# Designing a minibinder against Endonuclease III

Our target was Endonuclease III from Alphaproteobacteria: MSQQDIVDTLIEKQGTLFSESMGIDLSADTGEADFAWLVGSILLAKRISHSLAERAGKALNEAGLMSVAGILDADEDRLLHTLGENGYKRYRELATNYLKETARWVEDELDGDLRRVRDGGDGDEVLERLHGAKGIGAVGAEIFAREAQWNWDEFYPRLEGPAADKARELGLSIDHGPLVSMAGSRTRFVRLAAALSRAAVDETAEEVEEAADKD

We started from this minibinder: MSEEDREKLKRILREFKKKGESGFMAYALFRKYREAKKKAGGGKVNFEAVLKYALDTDDPDDYEEAIKKAMNQ

Structure prediction before any mutation:
């Protein structure tokens, strides 16, 4: 079975972005979409299943609680309630604090625009600066970068963490050039990285290989 | 990745999934375990203790305390 077949199947079956599952449109290429994805990354980087984090992120987004202004203006009870009603219970108080502090950090240090974290930095420097967001450690920064590379050239092309581990397990080259070529475009490469992450965290490698083999 | 390491990763993912925990955090634990195992000359880190203490830690972003507790077993 070819690497191309594996790549195509991953994109087709698992290529929905985590950001998309939360209703975030990275293709809009706005500071607001990027900040919403940072919020989503904070949720995903806690010991709550990604399914519950995605559900909670979608609910926050629909409530207007994934923007800098929305989070700063909201009473803490509104954040707590939205998280808790959607199954994000164990860490809802911690996450509420992180979201408030992160929105404050973007407002105070980045003039309200998360994209300013990129100013004058290469990919590694920008990753380090993202730790200014309370709740973004190494795991959260990698989650964020994996999809932020849709628009942020400093992160593109990037394949790290669970996505890279899954690619190795499936026998894919982890060299970026060949993987980008097999994906066929930048946005399909980002979908491939998301698909590899989903396969890694959900243990779906056998299902992908079986689907590819039917051809 | 070795077959032993793959089995440990699958074990962490299953245990985290049973508790409703993030697979991303499972991978983070796996990486810390491998780092600790390499520093200890391989095979001297008690995997079951690492997993137990990681699931009990108050700070899910930092498994270093869990590793320290496991090394005392």
């Amino acid at each position: 079975m070819s690497q191309q077949d594996i790549v195509d199947t991953l994109i087709e079956k698992q290529g929905t972005l985590f950001s998309e599952s939360m209703g975030i449109d990275l293709s809009a290429d706005t500071g607001e979409a990027d900040f919403a994805w940072l919020v989503g990354s904070i949720l995903l980087a806690k010991r709550i299943s990604h399914s519950l984090a995605e559900r909670a992120g979608k609910a926050l987004n629909e409530a207007g609680l994934m923007s800098v202004a929305g989070i700063l203006d909201a009473d803490e009870d509104r954040l707590l309630h939205t998280l808790g009603e959607n199954g994000y219970k164990r860490y809802r108080e911690l996450a509420t604090n992180y979201l408030k502090e992160t929105a404050r950090w973007v407002e105070d240090e980045l003039d309200g625009d998360l994209r300013r974290v990129r100013d004058g930095g290469d990919g590694d420097e920008v990753l380090e600066r993202l730790h200014g967001a309370k709740g973004i450690g190494a795991v959260g920064a990698e989650i964020f970068a994996r999809e932020a590379q849709w628009n942020w050239d400093e992160f593109y092309p990037r394949l790290e963490g669970p996505a890279a581990d899954k690619a190795r397990e499936l026998g894919l080259s982890i060299d970026h050039g060949p993987l980008v070529s097999m994906a066929g475009s930048r946005t399909r490469f980002v979908r491939l990285a998301a698909a590899l992450s989903r396969a890694a965290v959900d243990e779906t490698a056998e299902e992908v290989e079986e689907a590819a083999d039917k051809d | 990745m070795s077959e032993e390491d793959r089995e440990k990763l699958k074990r962490i993912l299953r245990e985290f999934k049973k508790k409703g925990e993030s697979g991303f955090m499972a991978y983070a634990l796996f990486r810390k375990y491998r780092e600790a195992k390499k520093k200890a000359g391989g095979g001297k880190v008690n995997f079951e203790a690492v997993l137990k203490y990681a699931l009990d830690t108050d700070d899910p972003d930092d498994y270093e305390e869990a590793i320290k507790k496991a090394m005392n077993q």

Every structure and every effect reported here comes from computational prediction, not measurement.

## 1. P60→S

The loop mutation P60→S in the binder strengthened predicted binding to the target. Proline had only grazed target R47, and serine made no lasting contact, so the contacts at this position did not explain the gain. Perhaps removing proline's ring let the loop settle differently. This variant became the running best.

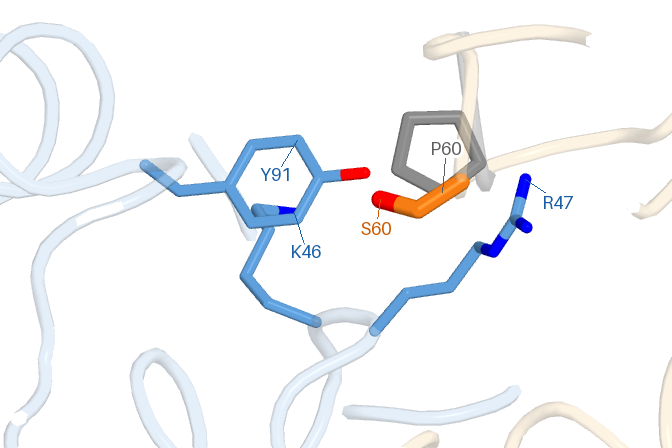
Binder P60→S with target K46, R47 and Y91, showing the old side chain in gray, the new one in orange and target residues in blue. These views use one predicted model apiece and draw its polar contacts as dashes; the discussion ignores those that don't recur across predictions.

## 2. K10→N, S22→I and G23→L

Relative to the running best, K10→N, S22→I and G23→L greatly weakened the modelled association. In the binder, K10 on helix 1 had brushed target E203, loop residue S22 had lain near target L44 and K46 through S49, and G23 on helix 2 had skimmed target V201. Afterward, no reliable complex emerged. The larger side chains may have crowded the interface, but we could not single out one mutation.

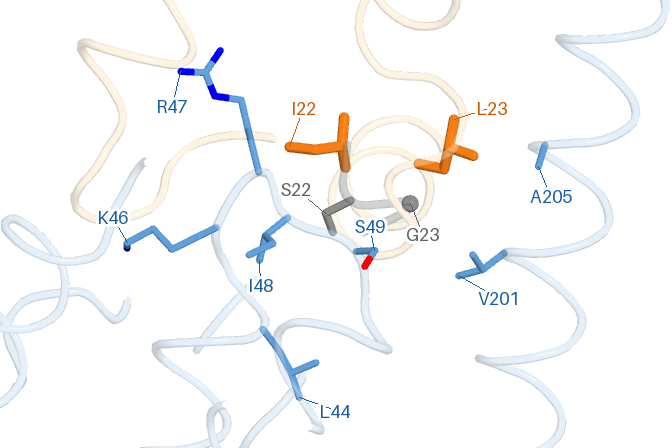
Binder S22→I and G23→L with target residues including L44, I48, S49 and V201.

## 3. L55→Y

With L55→Y in helix 3, the binder was predicted to underperform the running best. Tyrosine rested against target R47, which leucine had hardly reached, and binder F24 gained packing with target R146. But the binder moved, losing its T57 backbone hydrogen bond to target R47 and its D58 salt bridge to target R90. Those polar losses plausibly outweighed the added packing, and L55 stayed.

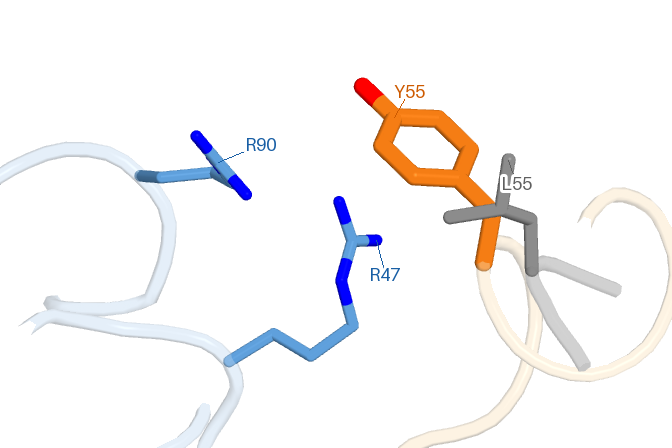
Binder L55→Y with target R47 and R90, the old binder overlaid on the new pose.

## 4. E21→Y, G23→A and M25→N

The expected effect of E21→Y, G23→A and M25→N on affinity was strongly detrimental. Binder loop residue E21 had formed salt bridges with target R47 and R90, while M25 on helix 2 had nestled against target A45, R47 and V139. The variant could not be placed with confidence. A short, polar asparagine seemed a poor substitute for methionine's long, nonpolar chain, although either companion mutation could also have been responsible.

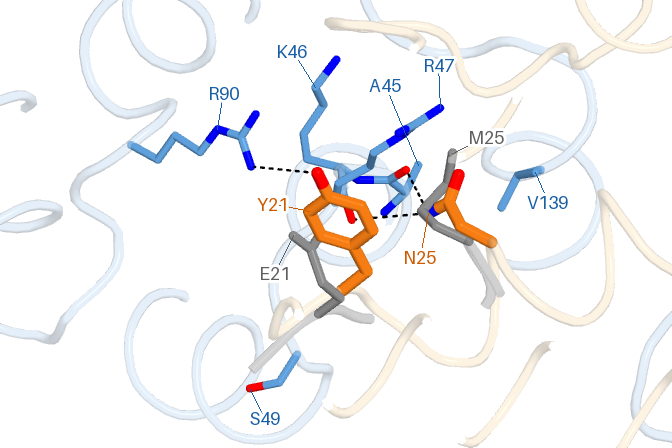
Binder E21→Y and M25→N with target residues including A45, R47, R90 and V139.

## 5. G20→T, E21→Q and S22→D

The loop mutations G20→T, E21→Q and S22→D in the binder sharply weakened predicted binding. Position 20 lost its backbone hydrogen bond to target S49, and position 21 traded its salt bridges for packing on that serine. In a shifted pose, binder D22 hydrogen-bonded to the backbone of target H50, T204 and A205, but sat close to target D202. Repulsion between the two acids may have compounded the losses.

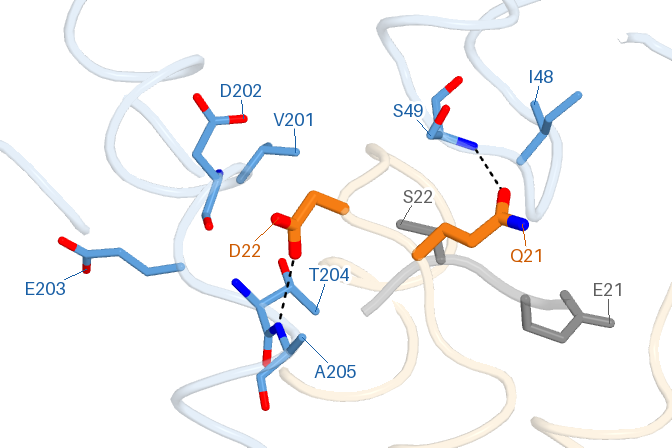
Binder S22→D and E21→Q with target residues including S49, D202 and T204, the old binder overlaid on the new pose.

## 6. E21→Y and T57→P

Compared with the running best, the loop mutations E21→Y and T57→P strengthened the computed association. Tyrosine gave up glutamate's salt bridges but still lay against target R47, and aromatic rings often pair well with arginine. Proline replaced a backbone hydrogen bond to target R47 with packing on target R90, which lost its salt bridge to binder D58.

Elsewhere, binder F16 met target R47, binder S22 made a backbone hydrogen bond with target I48, and binder R31 formed a salt bridge with target E142. We carried both mutations forward without knowing their separate contributions. Notice that E21→Y had also appeared in variant 4, which suggested that its companions caused the trouble there.

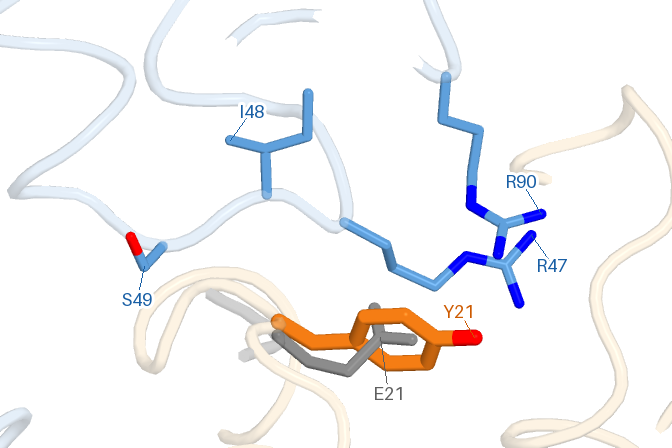
Binder E21→Y with target R47, I48, S49 and R90.

## 7. R31→K, A54→V and S60→A

With R31→K, A54→V and S60→A in place, the binder was predicted to fall far behind the running best. Its R31, on helix 2, had paired with target E142, while A54 on helix 3 and S60 in the following loop had made backbone hydrogen bonds to target R47. No dependable pose remained. Lysine's shorter reach or valine's branching might have mattered, but these modest-looking changes were not separated.

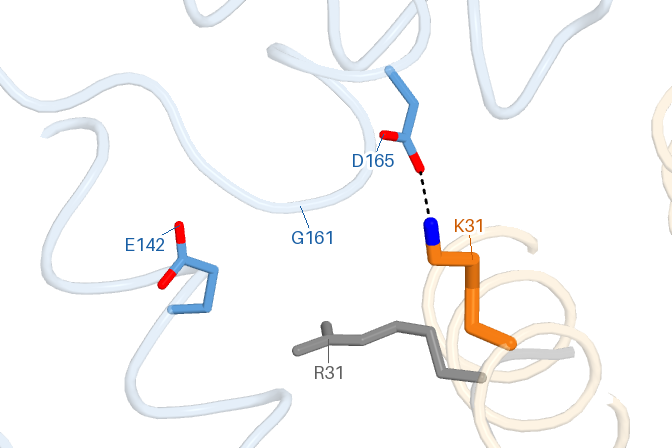
Binder R31→K with target E142, G161 and D165.

## 8. M1→E, Y21→S and F24→Y

For predicted affinity, M1→E, Y21→S and F24→Y were very damaging. The binder's terminal M1 had scarcely met target D165, but Y21 had leaned on target R47, and F24 on helix 2 had sat among target F18, I143, S197 and V201. The new complex was too uncertain to interpret. Pushing a hydroxyl into that largely nonpolar patch could have been costly, as could removing the ring at position 21.

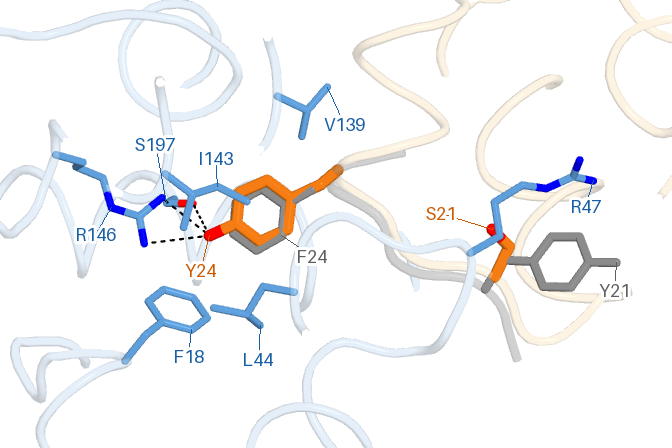
Binder F24→Y and Y21→S with target residues including F18, R47, I143 and S197.

## 9. Y21→I and F24→M

The interface mutations Y21→I and F24→M in the binder severely weakened modelled binding. They removed the rings that had met target R47 and the patch around target I143, and left no convincing pose. Both replacements were hydrophobic, so nonpolar character alone was apparently insufficient at one or both positions.

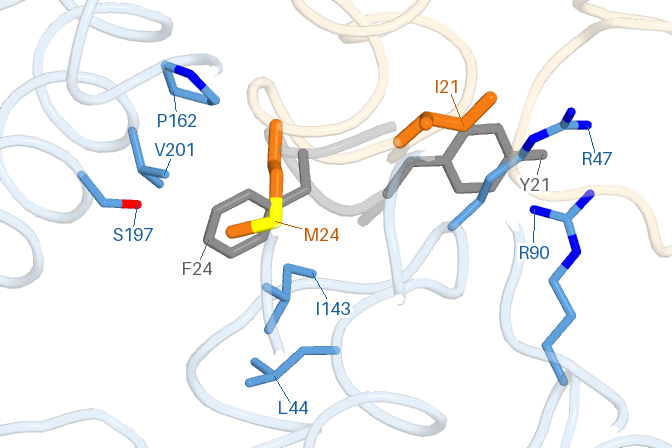
Binder F24→M and Y21→I with target residues including R47, R90, I143 and V201.

## 10. A54→L

Relative to the running best, A54→L in helix 3 greatly weakened the predicted association. Alanine's backbone had hydrogen-bonded to target R47, whereas leucine made only glancing contact. That arginine also lost its hydrogen bond with binder S60 and its salt bridge with binder D61. New packing, from binder L13 to target V201 and binder P57 to target R47, did not compensate. Extra bulk probably disturbed the polar network, a reading that also fitted the valine in variant 7.

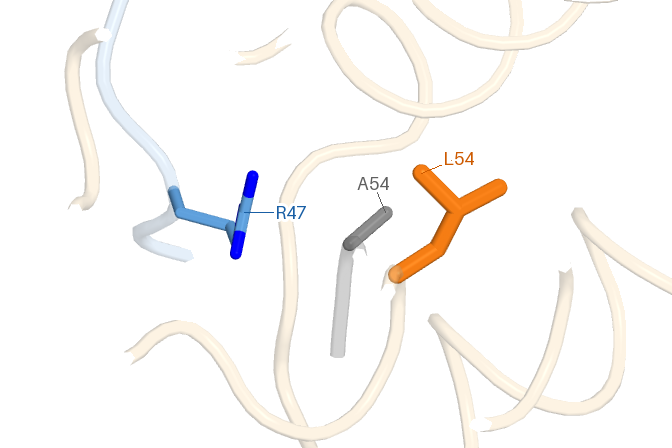
Binder A54→L with target R47.

## 11. L13→Y

With L13→Y in helix 1, the binder was expected to bind far less well than the running best. Leucine had rested on target E203; tyrosine instead met target T204, A205 and V208, and binder L9, R14 and K17 gained packing nearby. Meanwhile, binder F16 and D61 lost their interactions with target R47, and binder R31 lost its bridge to target E142. The added contact along helix 1 seemed to come at the expense of more valuable interactions.

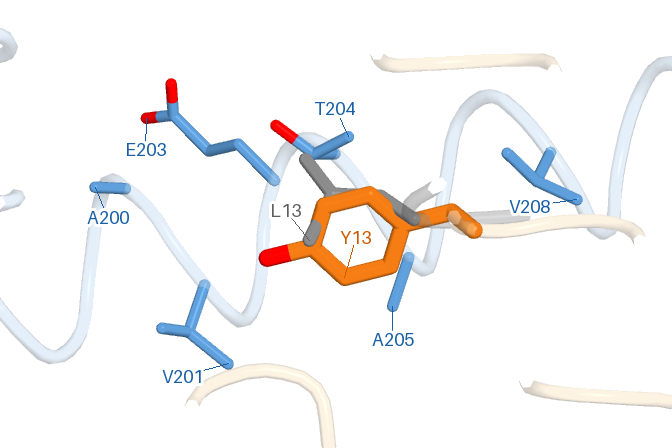
Binder L13→Y with target residues including E203, T204, A205 and V208.

## 12. F16→Y, D61→P and Y63→R

The computed effect of F16→Y, D61→P and Y63→R on affinity was strongly unfavorable. Binder loop residue D61 had formed salt bridges with target K46 and R47; uncharged proline met target H131 instead. Position 16 on helix 1 now only brushed target R47, and loop position 63 lost its faint contact there. The pose changed, breaking the backbone bonds to target I48 and S49. Losing the acid was a plausible cause, though it was never tested alone.

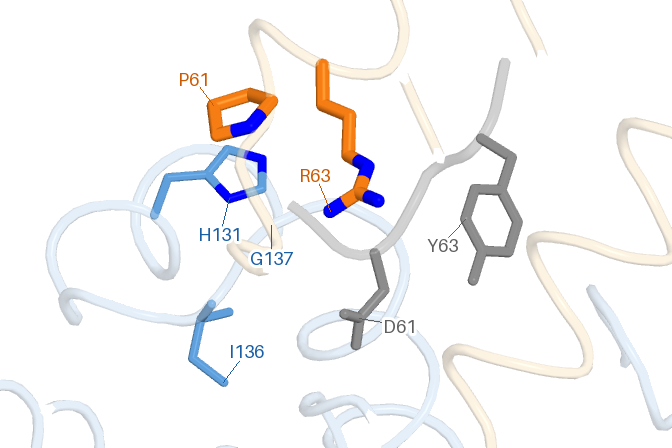
Binder D61→P and Y63→R with target H131, I136 and G137, the old binder overlaid on the new pose.

## 13. R6→P

The helix 1 mutation R6→P in the binder weakened predicted binding. Arginine had formed a salt bridge with target E169, and proline found no stable partner. The binder shifted, bringing helix 1 against target E207, V208 and A212 while giving up interactions with target R47, S49 and E142. Both the missing charge and proline's tendency to disrupt helices could have contributed.

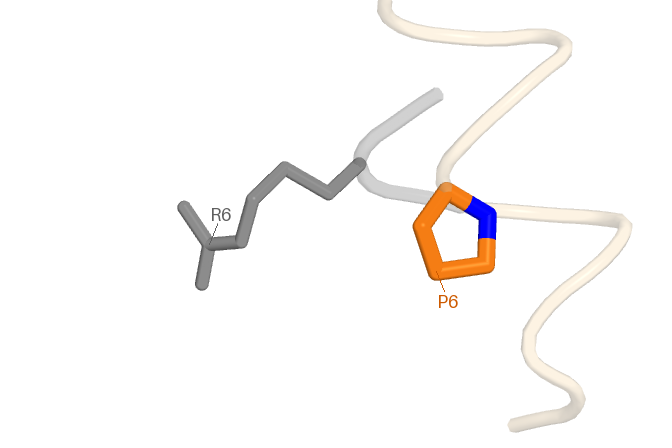
Binder R6→P, the old binder overlaid on the new pose, with no target residue near enough to draw.

## 14. G23→S

Against the running best, G23→S drastically weakened the modelled association. Glycine had only skimmed target V201, yet with serine the binder had no credible placement. Recall that the variants carrying leucine or alanine here had ended the same way. This single mutation suggested that the position either lacked room for a side chain or needed glycine's backbone freedom.

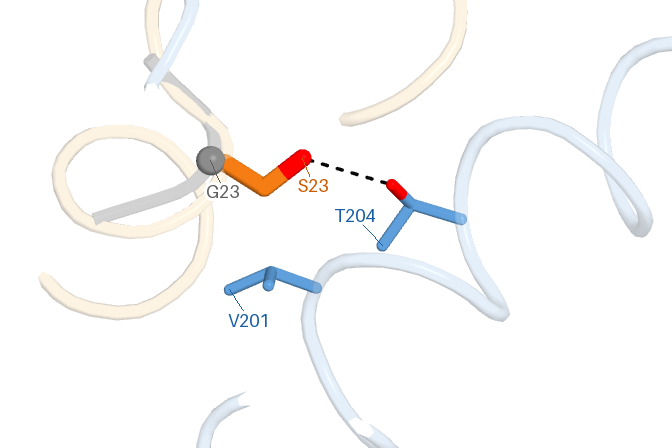
Binder G23→S with target V201 and T204.

## 15. K10→Y and S22→L

With K10→Y and S22→L in place, the binder was predicted to trail the running best badly. Position 10 exchanged a slight contact with target E203 for one with target A211. Leucine lay against target S49, A205 and V208, but serine's backbone bond to target I48 was gone, and the repositioned binder lost interactions with target R47 and E142. Alongside variants 2 and 5, this hinted that position 22 suited a small residue, although it never changed alone.

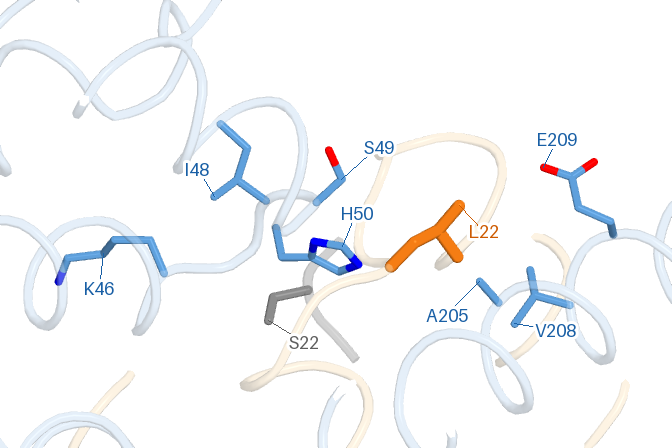
Binder S22→L with target residues including I48, S49, A205 and V208.

## 16. Y53→F, D56→E and D59→I

The expected effect of Y53→F, D56→E and D59→I on affinity was beneficial. None of the original residues had held a steady target contact, and F53 on helix 3 still did not. In the adjoining binder loop, however, E56, P57 and I59 gained backbone hydrogen bonds to target R47, while S60 lost its own. Binder P57 also gained one to target R90. Because these bonds used the backbone, the mutations may have worked by reshaping the loop. All three were carried forward, with the credit undivided.

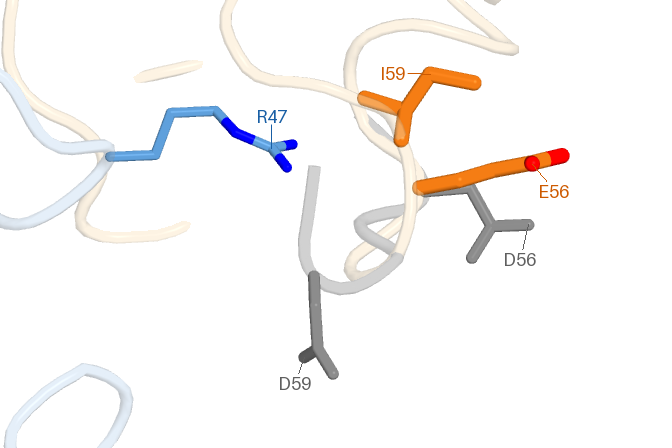
Binder D59→I and D56→E with target R47, the old binder overlaid on the new pose.

## 17. K10→R

The helix 1 mutation K10→R in the binder left predicted binding about as it was. Lysine had no persistent contact in the running best, and arginine only just reached target E169 and E203. Keeping the same charge at the edge of the interface apparently changed little, and K10 stayed.

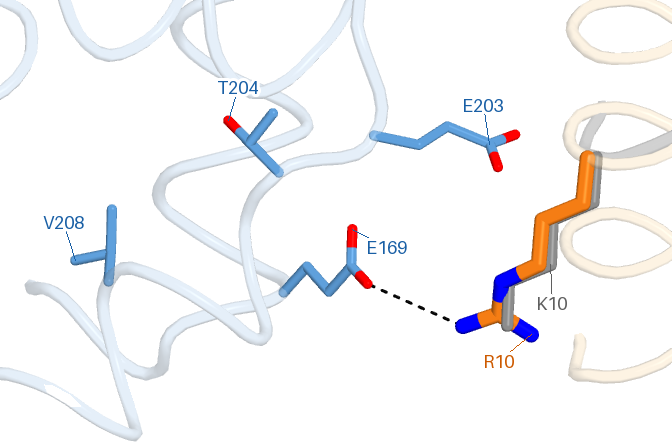
Binder K10→R with target E169, E203, T204 and V208.

## 18. F24→P

Relative to the running best, F24→P greatly weakened the computed association. Phenylalanine had fitted against target F18, I143 and V201; with proline, no trustworthy pose emerged. The mutation removed the aromatic ring and may also have distorted helix 2. Given the earlier variants with tyrosine and methionine, a preference for phenylalanine's shape and nonpolar character seemed likely.

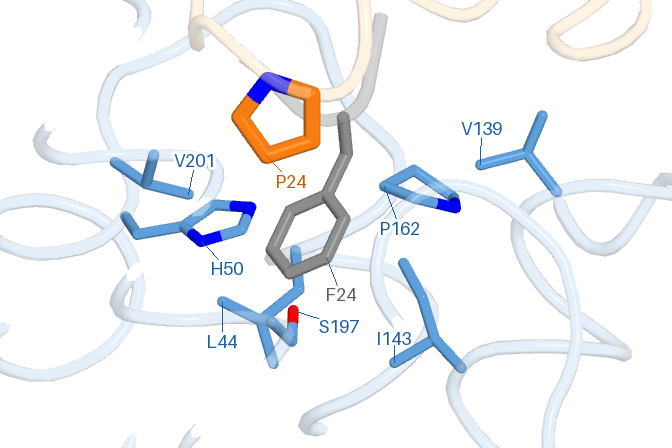
Binder F24→P with target residues including L44, V139, I143 and V201.

## What this target wants from a binder

The overall best was variant 16, predicted to bind far better than the start and modelled with a confident interface. It carried E21→Y, Y53→F, D56→E, T57→P, D59→I and P60→S.

Its sequence was: MSEEDREKLKRILREFKKKGYSGFMAYALFRKYREAKKKAGGGKVNFEAVLKFALEPDISDDYEEAIKKAMNQ

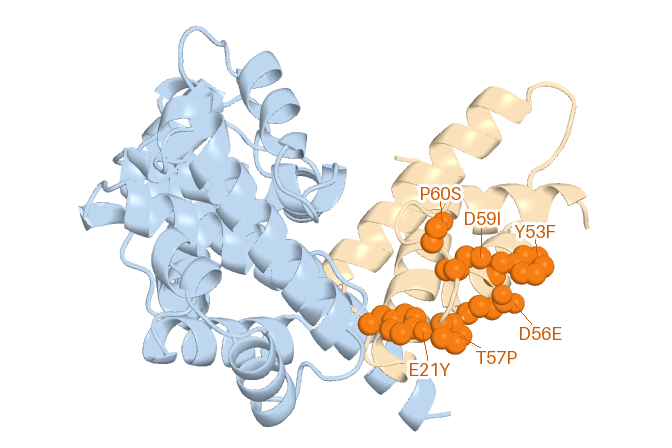
The final complex, with the target in pale blue, the binder in pale orange and side chains that differ from the start as orange spheres.

So what should we take away? First, the predictions favored surrounding target R47. The binder offered it aromatic rings at F16 and Y21, backbone hydrogen bonds from A54, E56, P57 and I59, and an acid at D61 that also paired with target K46. Binder Y21 and P57 hydrogen-bonded to target R90 as well.

Second, they favored small binder residues where the chains came close: G20 and S22, bonded to the backbone of target S49 and I48, and especially G23 and A54, where single mutations supported the preference.

Third, they favored a nonpolar anchor on helix 2, with binder F24 against target F18, I143 and V201. Beside it, binder M25 covered target A45 through R47 and V139, binder Y27 met target P162, D165 and A200, and binder R31 supplied a positive charge for target E142, though none of these three was tested alone.

Finally, the predictions argued against enlarging binder positions 23 or 54, placing proline at 6 or 24, or placing tyrosine at 13 or 55. Extra packing was repeatedly a poor trade when it left the network around target R47 thinner.